# Side-chain replacements in an antibody against a Streptomyces I36 protein

The target is a Streptomyces protein of peptidase inhibitor family I36, and the sequence used may represent a single domain. The site lies mostly on β-strands and adjoining loops, where aromatic side chains are interspersed with charged ones.

Target sequence: MNIAQRIGTLTAVTLAAVAGTVTFASSANAEGTWQCSHWYEGTACARTVSGGYDVSWYKQPEADGGGAHLTEFWLECLNGYRYNSAGAFWISPYETRTYVFSIGSRGSCRAKVVDYTTSKTFYSSYAG

The binder is an antibody Fv, made of a heavy variable domain (VH) and a light variable domain (VL).

Starting design: VH: QVQLQQSGPRLVRPSQTLSLTCAISGDSITNITVRWSWIRQSPSRGLEWLGRTFYLEYWRNYYAVSVKSRITVNPDTSRNQFTLQLNSVTPEDTALYYCARLNINFSDDDSRMYWGQGTLVTVSS VL: QSALTQPASVSGSPGQSITISCTGTSSDVGNLDDASWYQQHPDKAPKVLLDDVSFRPSGVSSRFSGSKSGNTASLTISGLQAEDQADYHCSSIASDGDLVFGGGTKLTVL

In silico complex, binder last:
Amino acid sequence: MNIAQRIGTLTAVTLAAVAGTVTFASSANAEGTWQCSHWYEGTACARTVSGGYDVSWYKQPEADGGGAHLTEFWLECLNGYRYNSAGAFWISPYETRTYVFSIGSRGSCRAKVVDYTTSKTFYSSYAG
Amino acid sequence: QVQLQQSGPRLVRPSQTLSLTCAISGDSITNITVRWSWIRQSPSRGLEWLGRTFYLEYWRNYYAVSVKSRITVNPDTSRNQFTLQLNSVTPEDTALYYCARLNINFSDDDSRMYWGQGTLVTVSS
Amino acid sequence: QSALTQPASVSGSPGQSITISCTGTSSDVGNLDDASWYQQHPDKAPKVLLDDVSFRPSGVSSRFSGSKSGNTASLTISGLQAEDQADYHCSSIASDGDLVFGGGTKLTVL
Repeated sequence: MNIAQRIGTLTAVTLAAVAGTVTFASSANAEGTWQCSHWYEGTACARTVSGGYDVSWYKQPEADGGGAHLTEFWLECLNGYRYNSAGAFWISPYETRTYVFSIGSRGSCRAKVVDYTTSKTFYSSYAG
Repeated sequence: QVQLQQSGPRLVRPSQTLSLTCAISGDSITNITVRWSWIRQSPSRGLEWLGRTFYLEYWRNYYAVSVKSRITVNPDTSRNQFTLQLNSVTPEDTALYYCARLNINFSDDDSRMYWGQGTLVTVSS
Repeated sequence: QSALTQPASVSGSPGQSITISCTGTSSDVGNLDDASWYQQHPDKAPKVLLDDVSFRPSGVSSRFSGSKSGNTASLTISGLQAEDQADYHCSSIASDGDLVFGGGTKLTVL
């Protein structure tokens, strides 16, 4: 059984820092910049965070019949592994959804956004 | 283990309707990640996608432009199977027909496609 | 003309590596991030070799590998063996959700 598919369902463990002694360096250094790709249907983004990777999907409305779409995140890495999120979600036009894959560093990875409603898949640029 | 078992006549006369059935075991026809598909193969055209049916809130059907005026793909939930109907066939519809399970969200121990065994259908007088 | 272009044939000797290309010929097929590869022996149904460019399903030999550059996906077979002689197909899901196949490549092993 491939346990890697469900690693992304774990909440990121955020270390609580003691004020004044720990917080001034470590939190800022863990966050990367958003790496986005723009599609007619929306914008997919990924970035590194201290415990893994943060991903997002912003849904654009479609011309006719625009409505909520059943959607799911994956993270795809150049190391050859893929990580599925906790499950599918409905997203409406103009909404942004995010998910954190708490898998530690896996090198360069991108978001993969599966839209069950349209049968389409969208990708971010690589982060890390 | 997913299996797709095809059945149906192998000889059809011109102008008649080609009908094939694909029975599914190891998965449900209402699996929202799957697009239940028909594909055919001939020496002159290679592999050619014909259409798909799938359930998401309601049954959805999409057909290739080349056949959309003549094709119907119907799900049968009670028998966990789906059918291909292609009307008004000509000898150019002679091909090896496959049903297929196309998964648009599959795990590492699955794959994008499972294929039926294939049915060679000859259209001739 | 197929929306995905493959060479009609390729050949190689046992032990060599060969590469088969699959190129998108229209904007409808995008950049092939979802490219799949299939092996088909005579009188048999196609068998999946790779999904999503380079993902190898369980039971597929590590001699089969995939890559892409731009709108071209590539299947590489290393350590060529006699049983690799077959037809090879690529596919992608087009922008409208429709499945599209390449024209196929016949591989001959000497």

Residues are numbered sequentially along each chain, not by an antibody scheme. All structures here are computed, and every change in binding is a prediction rather than a measurement. Each step alters the working design, the best variant so far, and is compared with it.

## CDR-H3 and the light-chain loops

Step 1 makes two replacements, VH F106Y + VL A94D, and predicted affinity increases. In CDR-H3, VH Phe106 rests against target Arg82. Tyrosine preserves this pairing of an aromatic ring with a positive side chain, and its backbone now forms a hydrogen bond to the arginine. In CDR-L3, VL Ala94 has no lasting contact, whereas Asp94 brushes target Lys120, an opposite charge. Either replacement could account for the gain, and both enter the working design.

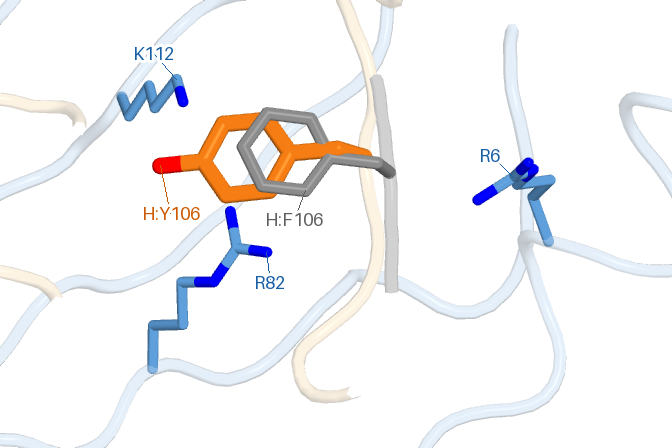
VH F106Y, with the old side chain in gray, the new one in orange, and target Arg6, Arg82 and Lys112 in blue. Only one of the repeated predictions is pictured each time, with dashes for its possible hydrogen bonds; the text follows the consensus of the predictions, so the two can differ.

Step 2, VL D52E + VL G97Y, is favored by the calculation. In CDR-L2, VL Asp52 forms a salt bridge with target Lys112 and a hydrogen bond with target Tyr123, while lying near the like charge of target Glu76. Glutamate, longer by one methylene group, keeps all of these, lies against Lys112 and also bridges to target Arg82.

In CDR-L3, VL Gly97 only skims target Thr118, Ser119 and Lys120. Tyrosine leans on Thr118 and Lys120 and hydrogen-bonds to target Glu41. Elsewhere, the backbone of VL Ser95 loses its hydrogen bond to Lys120, and VH Arg112 no longer sits near the like charge of Lys112. Both replacements are carried forward.

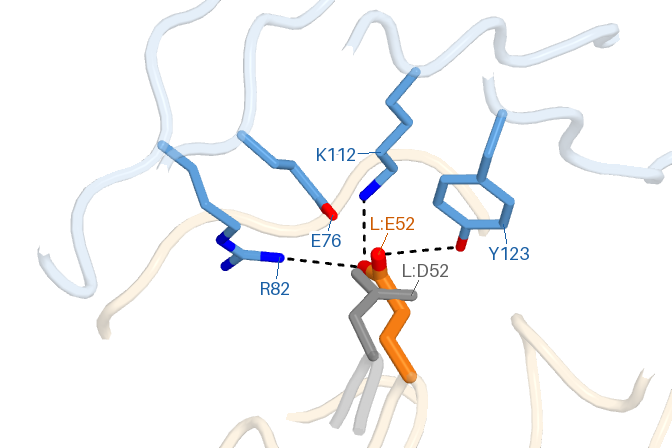
VL D52E among target Glu76, Arg82, Lys112 and Tyr123.

In step 3, VL Y97G restores the glycine, and predicted affinity increases. The tyrosine's contacts with target Glu41, Thr118 and Lys120 give way to glancing ones along the target's surface, but the backbone bond from VL Ser95 to Lys120 returns. Glycine may let the loop adopt a shape worth more than the ring's contacts, and it is kept. The working design now differs from that of step 1 only by VL D52E, which points to glutamate as the useful part of step 2.

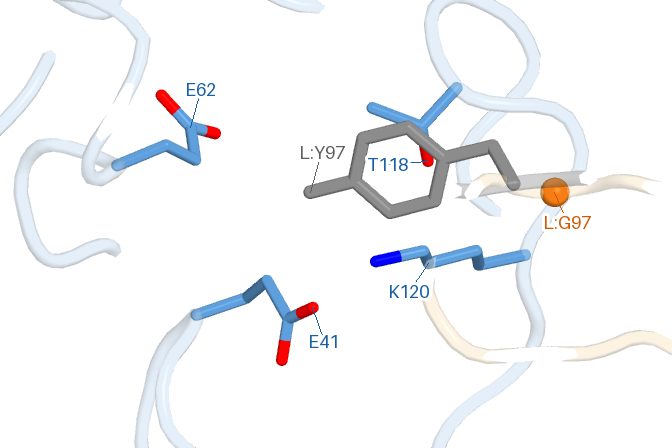
VL Y97G with target Glu41, Glu62, Thr118 and Lys120.

Step 4 introduces VH I104L, which the calculation favors. In CDR-H3, isoleucine fits against target Val114, Tyr116 and Ser119. Leucine retains Tyr116 and Ser119 but leaves Val114, and neighboring VH Asn105 loses a hydrogen bond to target Glu72. These losses do not explain the gain, although moving the side chain's branch away from the backbone might ease the loop's conformation. Leucine joins the working design.

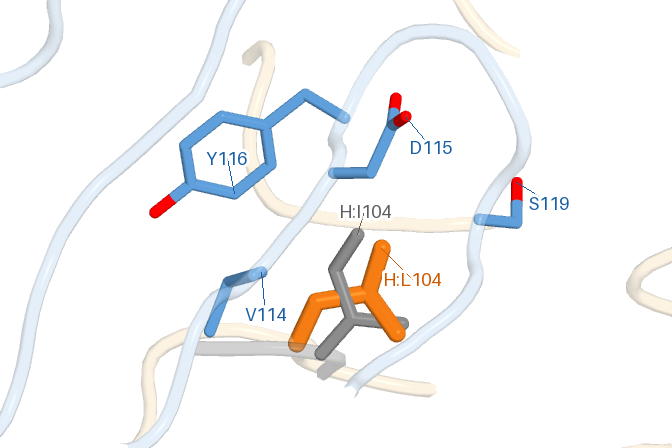
VH I104L beside target Val114, Asp115, Tyr116 and Ser119.

With VL I93T in step 5, predicted affinity is about the same. Isoleucine and threonine both just graze target Ser119 from CDR-L3, so the difference in polarity probably has little to act on. Isoleucine stays.

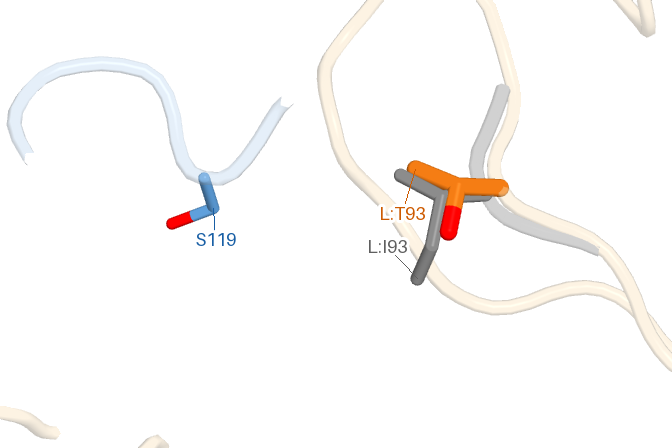
VL I93T near target Ser119.

Step 6, VH D109Y + VL E52D, is strongly disfavored by the calculation. VH Asp109 in CDR-H3 makes faint contact with target Met1, and tyrosine finds no stable partner. VL Asp52, like the glutamate, pairs with target Arg82 and Lys112 and bonds to Tyr123, but it also presses against the negative target Glu76. VL Asp33 gains a backbone bond to target Arg110, and VL Asp34 meets Tyr123.

Crowding of like charges may be costly, or the tyrosine may disturb CDR-H3. The step cannot separate these possibilities, and neither replacement is kept.

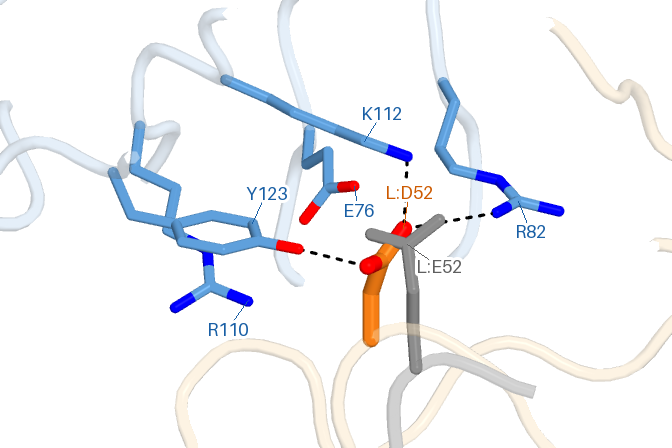
VL E52D with target Glu76, Arg82, Arg110, Lys112 and Tyr123.

VH S107E, in step 7, leaves predicted affinity essentially unchanged. This CDR-H3 serine lies at the fringe of target Trp74 and Arg82. Glutamate merely brushes the arginine and forms no salt bridge, while VL Phe55 gains contact with target Glu76. A nearby opposite charge evidently need not help, and the working design retains serine.

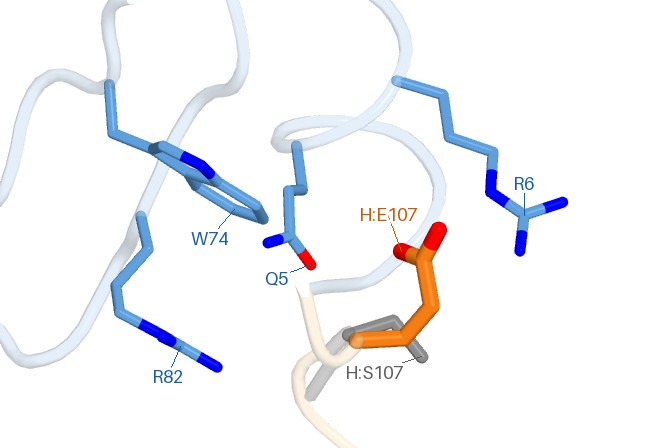
VH S107E with target Gln5, Arg6, Trp74 and Arg82.

## Position 52 in CDR-H2 and CDR-L2

Step 8 combines VH R52Q + VL E52Y, and predicted affinity decreases sharply. Beforehand, VH Arg52 lightly contacts target Thr118 and Ser119, and VL Glu52 pairs with target Arg82 and Lys112. The variant cannot be placed reliably on the target, so its contacts are unknown. A bulky, neutral tyrosine cannot supply those salt bridges, which is a plausible cause, but the VH replacement may contribute too. Both are discarded.

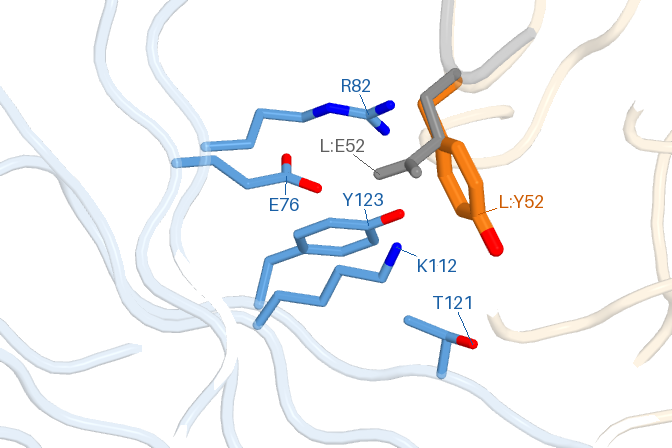
VL E52Y, laid onto the earlier design's pose, with target Glu76, Arg82, Lys112, Thr121 and Tyr123.

In step 9, VH R52N alone is disfavored by the calculation. The shorter asparagine gives up the light contact with target Thr118 and Ser119, although VH Tyr62 gains a hydrogen bond to the backbone of target Thr117. Arginine may matter more than its contacts suggest, perhaps through its charge or by supporting nearby loops. It remains in place.

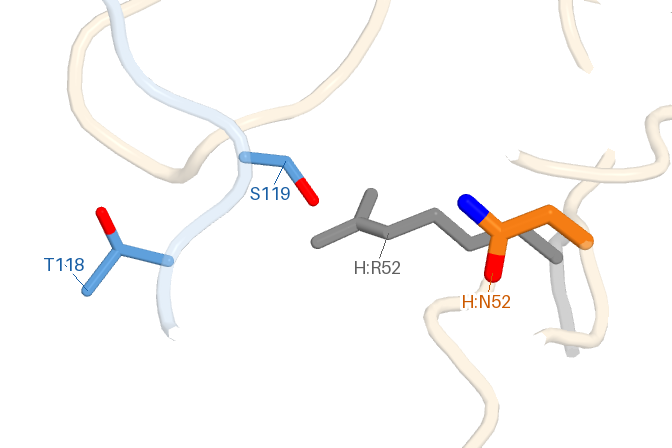
VH R52N near target Thr118 and Ser119.

## CDR-L1, CDR-H2 and the rim of the site

The calculation for step 10, VL D33L, shows no clear preference. In CDR-L1, aspartate forms a salt bridge with target Arg110 and lies against target Tyr123. Leucine gives up the bridge but contacts both Tyr123 and target Trp39. Nonpolar packing seems to compensate for the lost charge pair, and aspartate is retained.

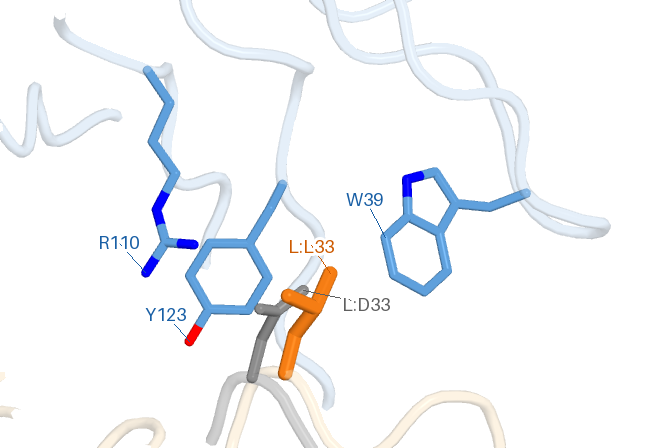
VL D33L among target Trp39, Arg110 and Tyr123.

Step 11 makes the single replacement VH L56H, and predicted affinity decreases greatly. The CDR-H2 leucine nestles among target Leu70, Trp90, Tyr116 and Thr117, a largely hydrophobic patch. Histidine keeps most of these neighbors and hydrogen-bonds to Thr117, but loses Tyr116.

Other contacts shift as well. VL Glu52 loses its salt bridge to target Arg82, and VH Tyr106, by now bonding to that arginine through its side chain, switches to its backbone. New contacts from VH Leu104 to target Val114 and from the VL Asp33 backbone to target Arg110 do not compensate. A flat, polar ring probably suits this patch less well than an aliphatic side chain, and leucine stays.

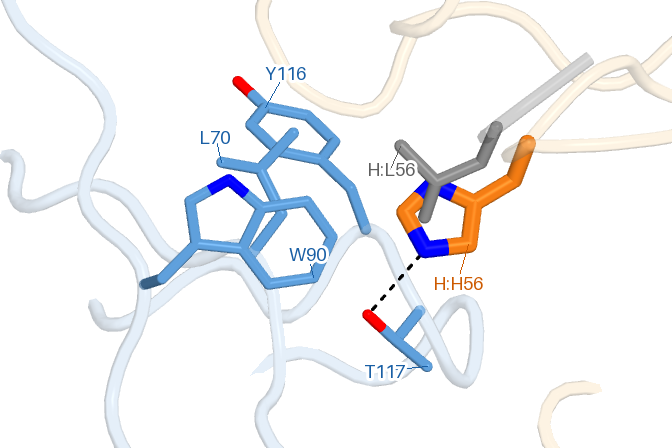
VH L56H with target Leu70, Trp90, Tyr116 and Thr117.

Step 12, VH R112P + VL D33Y, is heavily disfavored by the calculation. VL Tyr33 exchanges the salt bridge to target Arg110 for contact with target Trp39, much as leucine did without penalty. Neither arginine nor proline at VH 112 holds a contact with the target. VH Asn105 regains its bond to target Glu72, and VH Tyr106 again bonds to target Arg82 through its backbone.

These contacts do not explain so large a loss. Proline restricts the backbone and may distort CDR-H3, though the tyrosine's bulk could also be responsible. Neither is carried forward.

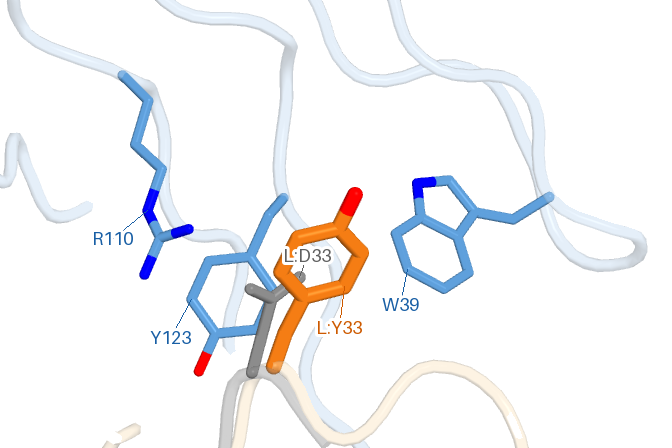
VL D33Y among target Trp39, Arg110 and Tyr123.

After VL R56F in step 13, predicted affinity holds about level. Neither side chain at this CDR-L2 position engages the target consistently, which probably explains why such different chemistry is tolerated. The working design keeps arginine.

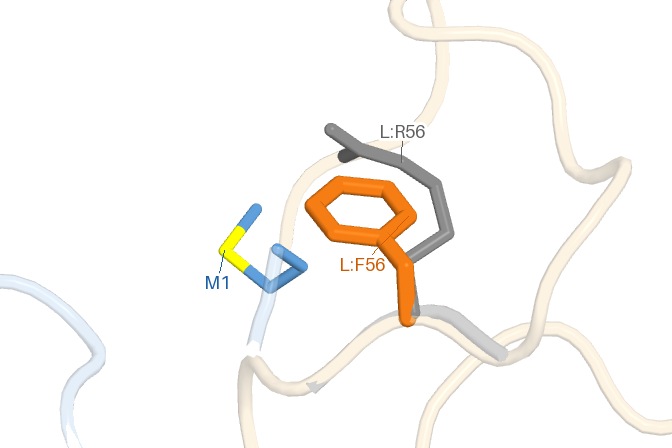
VL R56F with target Met1.

Step 14 is VH E57G, and predicted affinity decreases. The CDR-H2 glutamate lies against target Trp90, a reminder that charged side chains also offer packing surface. Glycine removes that contact, and adjacent VH Leu56 loses target Leu70, although VL Phe55 gains target Glu76. Lost packing and a looser loop are both plausible causes. Glutamate is retained.

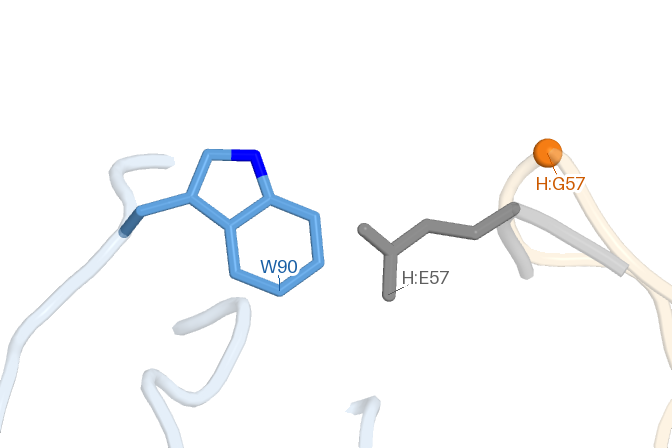
VH E57G beside target Trp90.

## The interface as a whole

The best design overall is the one reached in step 4, carrying VH I104L + VH F106Y + VL D52E + VL A94D. The calculation favors it strongly over the start and models its interface with confidence.

Final design: VH: QVQLQQSGPRLVRPSQTLSLTCAISGDSITNITVRWSWIRQSPSRGLEWLGRTFYLEYWRNYYAVSVKSRITVNPDTSRNQFTLQLNSVTPEDTALYYCARLNLNYSDDDSRMYWGQGTLVTVSS VL: QSALTQPASVSGSPGQSITISCTGTSSDVGNLDDASWYQQHPDKAPKVLLDEVSFRPSGVSSRFSGSKSGNTASLTISGLQAEDQADYHCSSIDSDGDLVFGGGTKLTVL

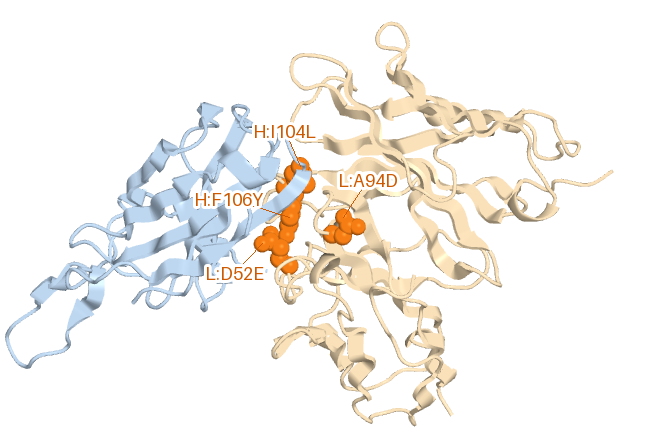
The final complex, with the target in pale blue, the binder in pale orange, and side chains that differ from the start as orange spheres.

Around target Leu70, Trp90 and Tyr116, the predictions favor close packing, supplied by leucine at VH 56 and 104 and by a side chain at VH 57 that reaches the tryptophan. VH Thr33, Arg35 and Asn105 also engage Tyr116, although they are never varied here.

At target Arg82 and Lys112, the predictions favor glutamate at VL 52, accompanied by aromatic VH Tyr106 and VL Phe55 and acidic VH Asp108. Near target Lys120, they prefer glycine to tyrosine at VL 97, with the VL Ser95 backbone bond intact. VH Tyr106 and VL Asp94 are supported only as a pair. VL 33 accepts aspartate or leucine, and VH 107, VL 56 and VL 93 tolerate the replacements tried.

The predictions argue against histidine at VH 56, glycine at VH 57 and asparagine at VH 52. On the weaker evidence of paired replacements, they also discourage shortening or neutralizing VL Glu52, and placing tyrosine at VH 109 or proline at VH 112.